User: The target is the pilus assembly protein PilZ from Anaerovibrio.

Target sequence: MKRAEIVKANKVLRFGQRAQVSLMDDTRFYNSRIEDMKDNYMVLAMPVDDKHRPLIPEVGTNVICKVLDERCFYLFRAVFMDKGIENIPVWYISRPEEVEKAQNREFVRVKATLPVVVRPVNQEGALEEMVVTSSVDISGGGVCFAFKRPLPVDTKVAIELDDIPDVGLLKLMCRVARCAEIDVNGEKVYHIGTEFLSIDRNVQNRLIRYIFHLQRKGLAKGIDNL

Starting binder: SNVHIEHIKNGTMSARIMSYLVEYLIRTTDIAKDELEALAEEFEPLLELKAEVEELEAEGKEEEAAKKRKEFEKEKKVLGKKLIAILRKIYAAQ

All structures and binding outcomes here are computed predictions, not measurements.

The first step pairs V3T with I17L. The binder's Val3 grazes the target's Thr113 and Ser134, while its Ile17 rests against Pro115, Val117, Leu161 and Asp162. What happens?

Expert: The pair comes out far behind in the prediction, so the starting design remains the reference. The binder can no longer be placed reliably. Leucine may fit Ile17's largely hydrophobic site poorly, but neither mutation is tested alone.

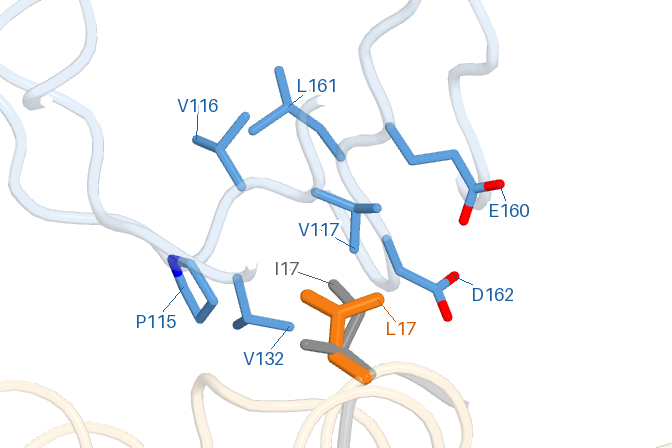
I17L near the target's Pro115, Val117, Leu161 and Asp162, with the old side chain gray, the new one orange and target residues blue. In every panel, a dashed line is a polar contact in that particular model; the text counts only contacts that most of the models share.

User: What about R27E? Arg27 forms a salt bridge with the target's Glu129 and a hydrogen bond to the Met130 backbone.

Expert: It comes out behind. Glu27 makes neither interaction and only brushes Glu129, probably because like charges now face each other.

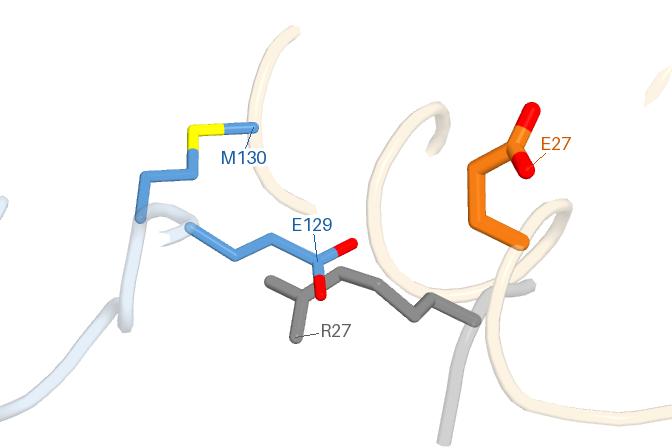
R27E beside the target's Glu129 and Met130.

User: Tyr20, in the binder's second helix, lies against the target's Val117 and Met130. How does Y20L fare?

Expert: The prediction is about level, and the reference stays. Leucine keeps both contacts, although the binder's Arg16 loses its salt bridge to Asp162. Hydrophobic contact seems to matter more here than the ring or hydroxyl.

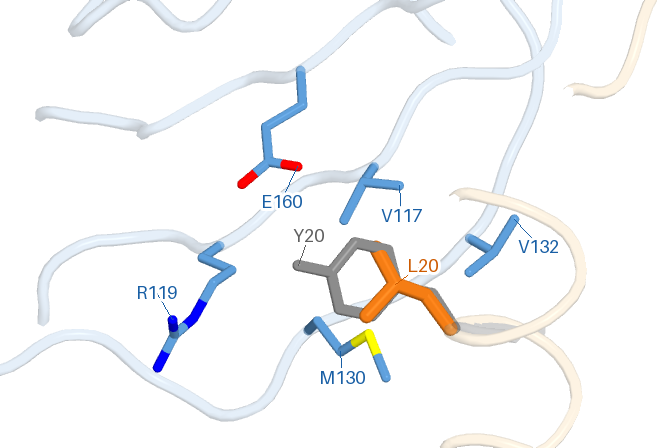
Y20L with the target's Val117 and Met130.

User: Next come T12I and I31V, both in loops. Thr12 skims the target's Pro115 and Asp162, and Ile31 has no lasting contact.

Expert: Together they come out ahead and become the reference. Ile12 settles against Leu114 and Pro115, while Val31 makes no lasting contact either. The binder's His7 gains a hydrogen bond to the Thr113 backbone, and its Tyr24 reaches Val132. Better nonpolar packing at position 12 is plausible, though the step cannot separate the mutations.

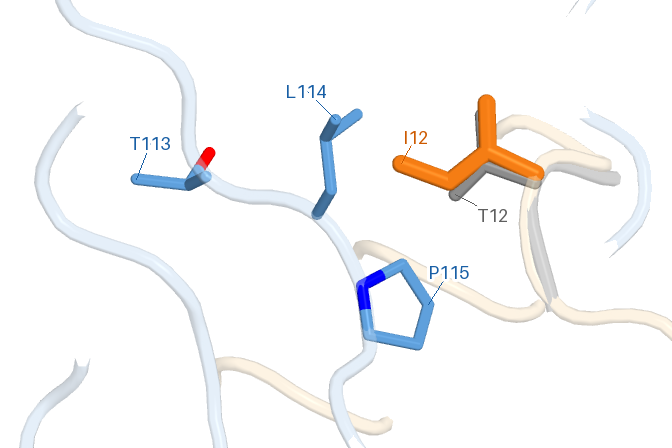
T12I near the target's Thr113, Leu114 and Pro115.

User: In the first helix, His4 touches the target's Val132 and Thr133 and hydrogen-bonds to the Val132 backbone. What does H4F do?

Expert: The prediction puts it ahead, so Phe4 joins the reference. It loses the hydrogen bond but keeps both neighbours. A nonpolar ring probably suits this strand surface well enough to outweigh that loss.

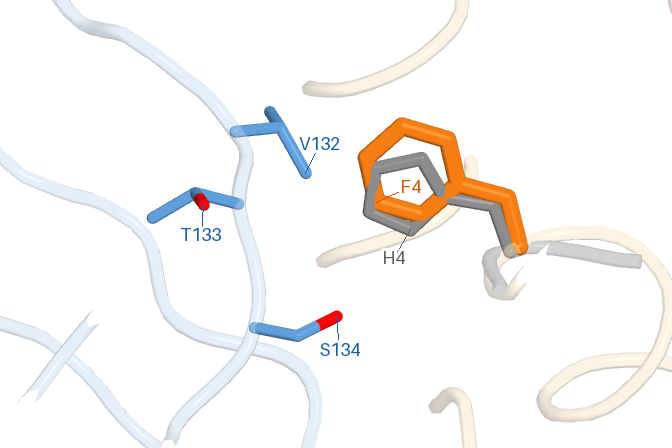
H4F against the target's Val132 and Thr133.

User: The binder's Leu21 also leans on Val132. And L21F?

Expert: This one falls behind the reference. Phe21 still touches Val132, so the contacts don't explain the result; the ring may be too bulky.

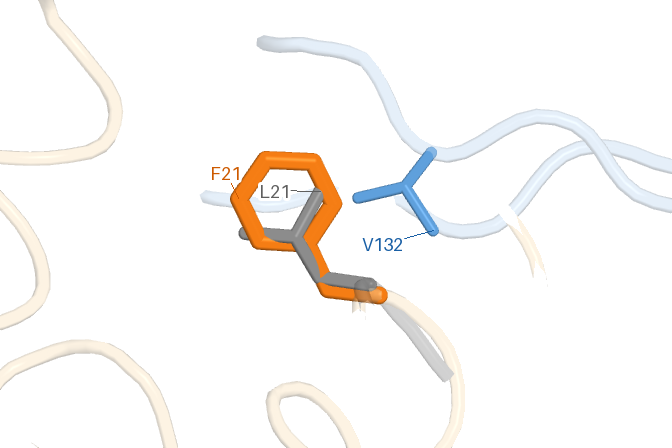
L21F beside the target's Val132.

User: F4Y adds a hydroxyl to the binder's ring that covers Val132 and Thr133. How does it compare?

Expert: Tyrosine comes out behind, and Phe4 stays. Tyr4 hydrogen-bonds to the Val132 backbone, as histidine did, but loses Thr133. Both polar rings trail phenylalanine, suggesting that nonpolar packing is worth more here than that bond.

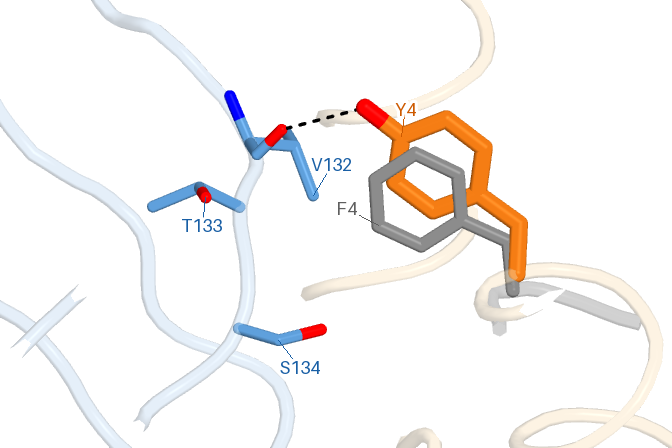
F4Y with the target's Val132 and Thr133.

User: What about E23D with R27F? Glu23 lightly touches the target's Met130, and Arg27 holds Glu129 and the Met130 backbone.

Expert: That combination lands far behind in the prediction. Asp23 still grazes Met130, but Phe27 has no stable contact, and a regained bridge from the binder's Arg16 to Asp162 does not compensate. Losing arginine's interactions is the likely cost, as with R27E, though E23D may contribute.

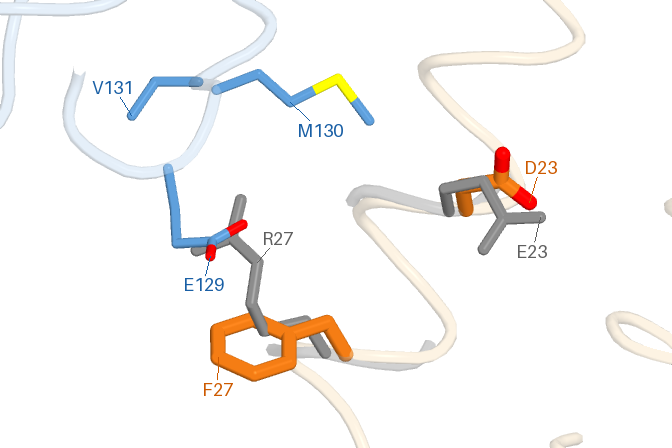
R27F and E23D near the target's Glu129, Met130 and Val131.

User: The binder's loop residue Ser14 hydrogen-bonds to Asp162 and sits against both it and Asp163. How does S14R do?

Expert: It comes out far behind, with no dependable bound arrangement. Arginine complements the aspartates in charge, but may be too long for the space.

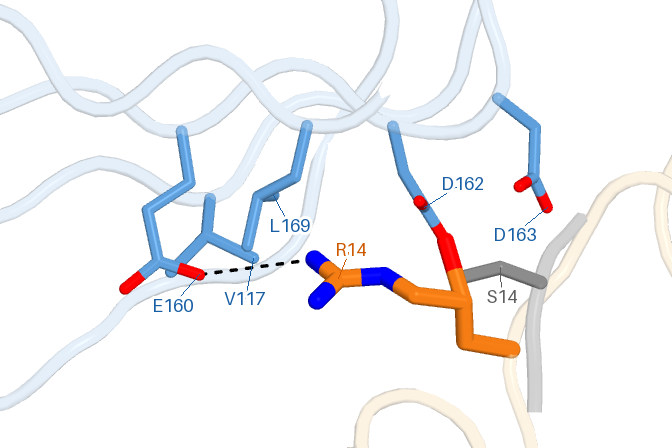
S14R near the target's Asp162 and Asp163.

User: And S14Q, replacing that same serine beside the target's aspartates?

Expert: Glutamine also finishes far behind, again leaving the binder's placement uncertain. Since charged and neutral replacements both fare badly, serine's small size and close hydrogen bond probably matter.

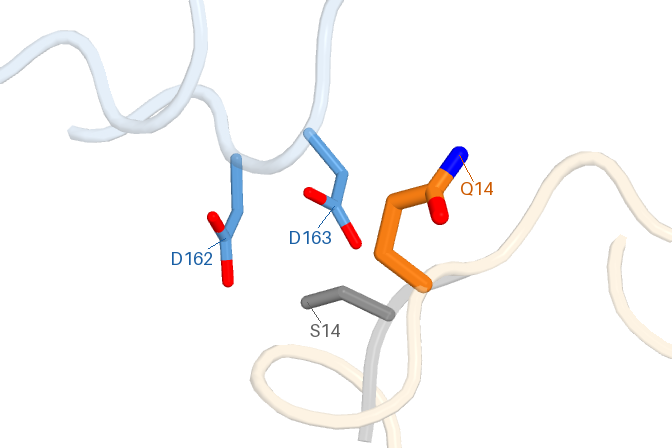
S14Q beside the target's Asp162 and Asp163.

User: Lys76, in the fourth helix, makes only glancing contact with the target's Asp163. What comes of K76V?

Expert: It comes out roughly even and is not kept. Val76 has no persistent contact, so the lysine's touch apparently contributes little.

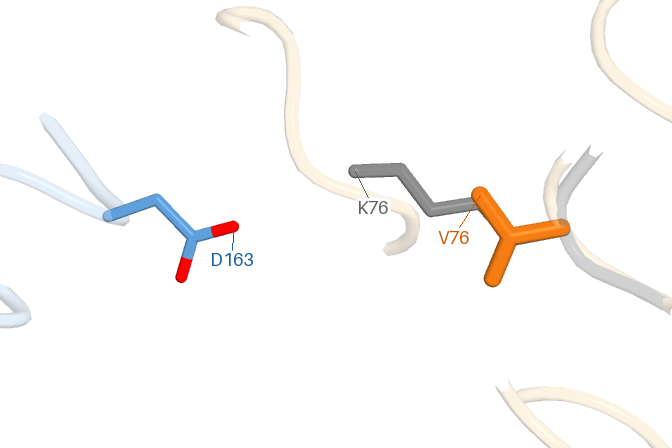
K76V near the target's Asp163.

User: In the reference, the binder's Ile12 rests on Pro115. What about I12E?

Expert: The prediction places it behind. Glu12 hardly reaches Pro115; the binder's Ile17 also loses Pro115 and Val117, and its Val3 loses Ser134. A charge beside this nonpolar patch seems to loosen the surrounding packing.

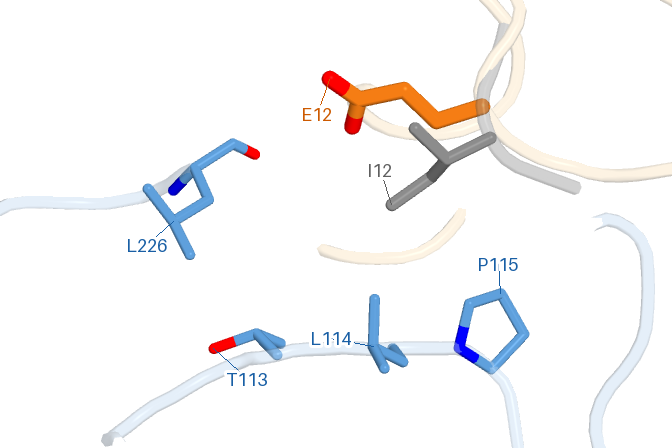
I12E near the target's Leu114 and Pro115.

User: L21P changes the second-helix leucine that meets the target's Val132. What is the result?

Expert: It drops far behind, and no trustworthy complex emerges. Proline lacks a backbone amide hydrogen and likely disrupts this helix, which carries much of the interface.

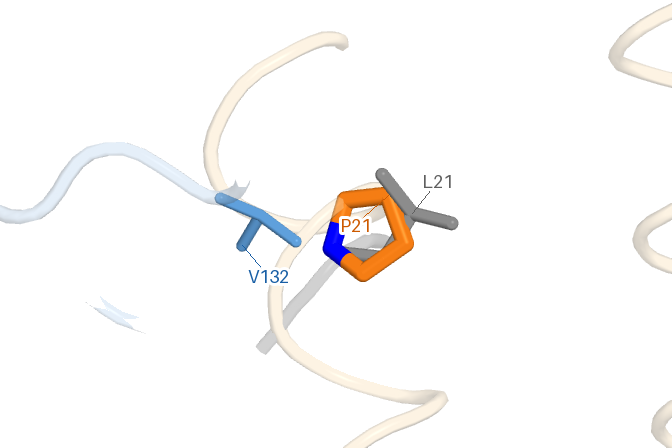
L21P, laid onto the earlier design's pose, beside the target's Val132.

User: Lys50, in the third helix, forms a salt bridge with the target's Asp163. How does K50E fare?

Expert: Reversing the charge comes out behind. Glu50 has no sustained contact, and the interface shifts. The binder's Val3 trades Ser134 for Thr113, Phe4 gains Pro115 and His7 hydrogen-bonds to Asp163, while Ile12 loses Pro115 and Ser14 loses Asp163. The lost bridge and repulsion from Asp163 are likely causes.

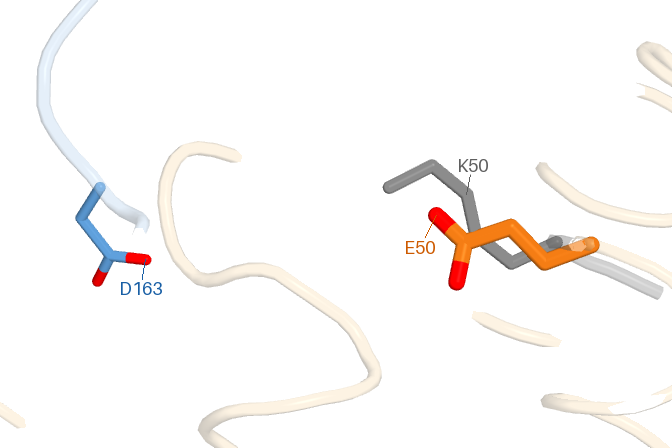
K50E near the target's Asp163.

User: The binder's His7 lies along Thr113, Leu114 and Pro115. What does H7Q do?

Expert: It comes out ahead in the prediction and becomes the reference. Gln7 hydrogen-bonds to the Thr113 backbone and Ser134 and still touches Pro115, although the binder's Val3 loses Ser134. The flexible amide probably links these polar sites better than histidine's ring.

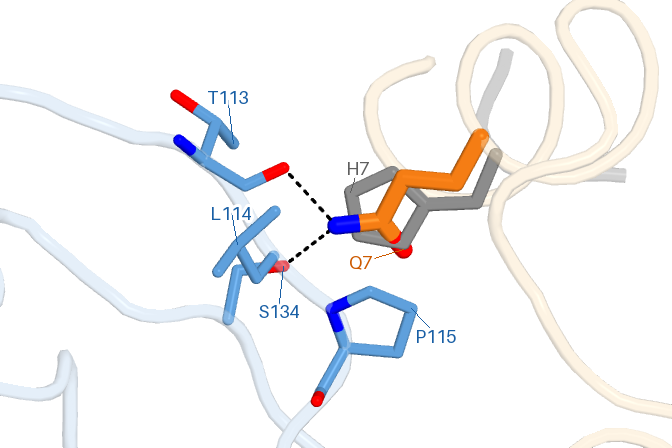
H7Q among the target's Thr113, Leu114, Pro115 and Ser134.

User: Which design is best overall?

Expert: The one carrying H4F, H7Q, T12I and I31V. It comes out far ahead of the start, with a confidently predicted interface.

Its sequence is: SNVFIEQIKNGIMSARIMSYLVEYLIRTTDVAKDELEALAEEFEPLLELKAEVEELEAEGKEEEAAKKRKEFEKEKKVLGKKLIAILRKIYAAQ

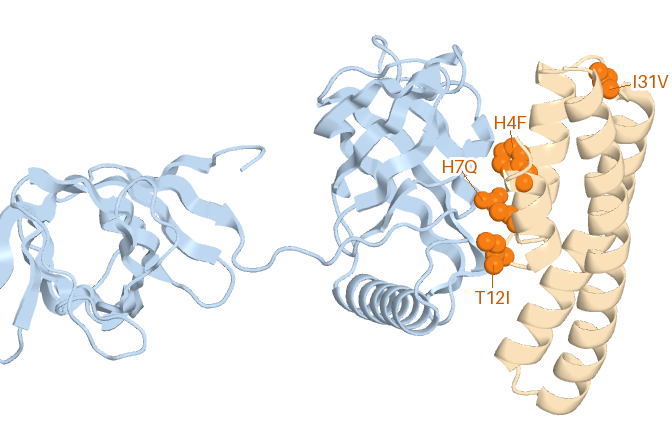
The final complex, with the target pale blue, the binder pale orange and side chains that differ from the start as orange spheres.

User: What does this target want from a binder?

Expert: The predictions favor hydrophobic cover for the target's Pro115, Val117, Met130 and Val132. On the binder, that means Phe4, Ile12, Ile17, Leu21 and either tyrosine or leucine at position 20. Met13 and Tyr24 add packing, but are never varied.

Around that patch, they favor Gln7 linking Thr113 and Ser134, a small Ser14 bonded to Asp162, and positive charges facing acidic residues. Arg27 pairs with Glu129, and the untested Arg16 with Glu160. Lysine is preferred to glutamate at position 50, although its bridge to Asp163 is not evident in the final model.

On the same predictions, avoid glutamate at binder positions 12, 27 and 50, long side chains at 14, polar rings at 4, and phenylalanine or proline at 21.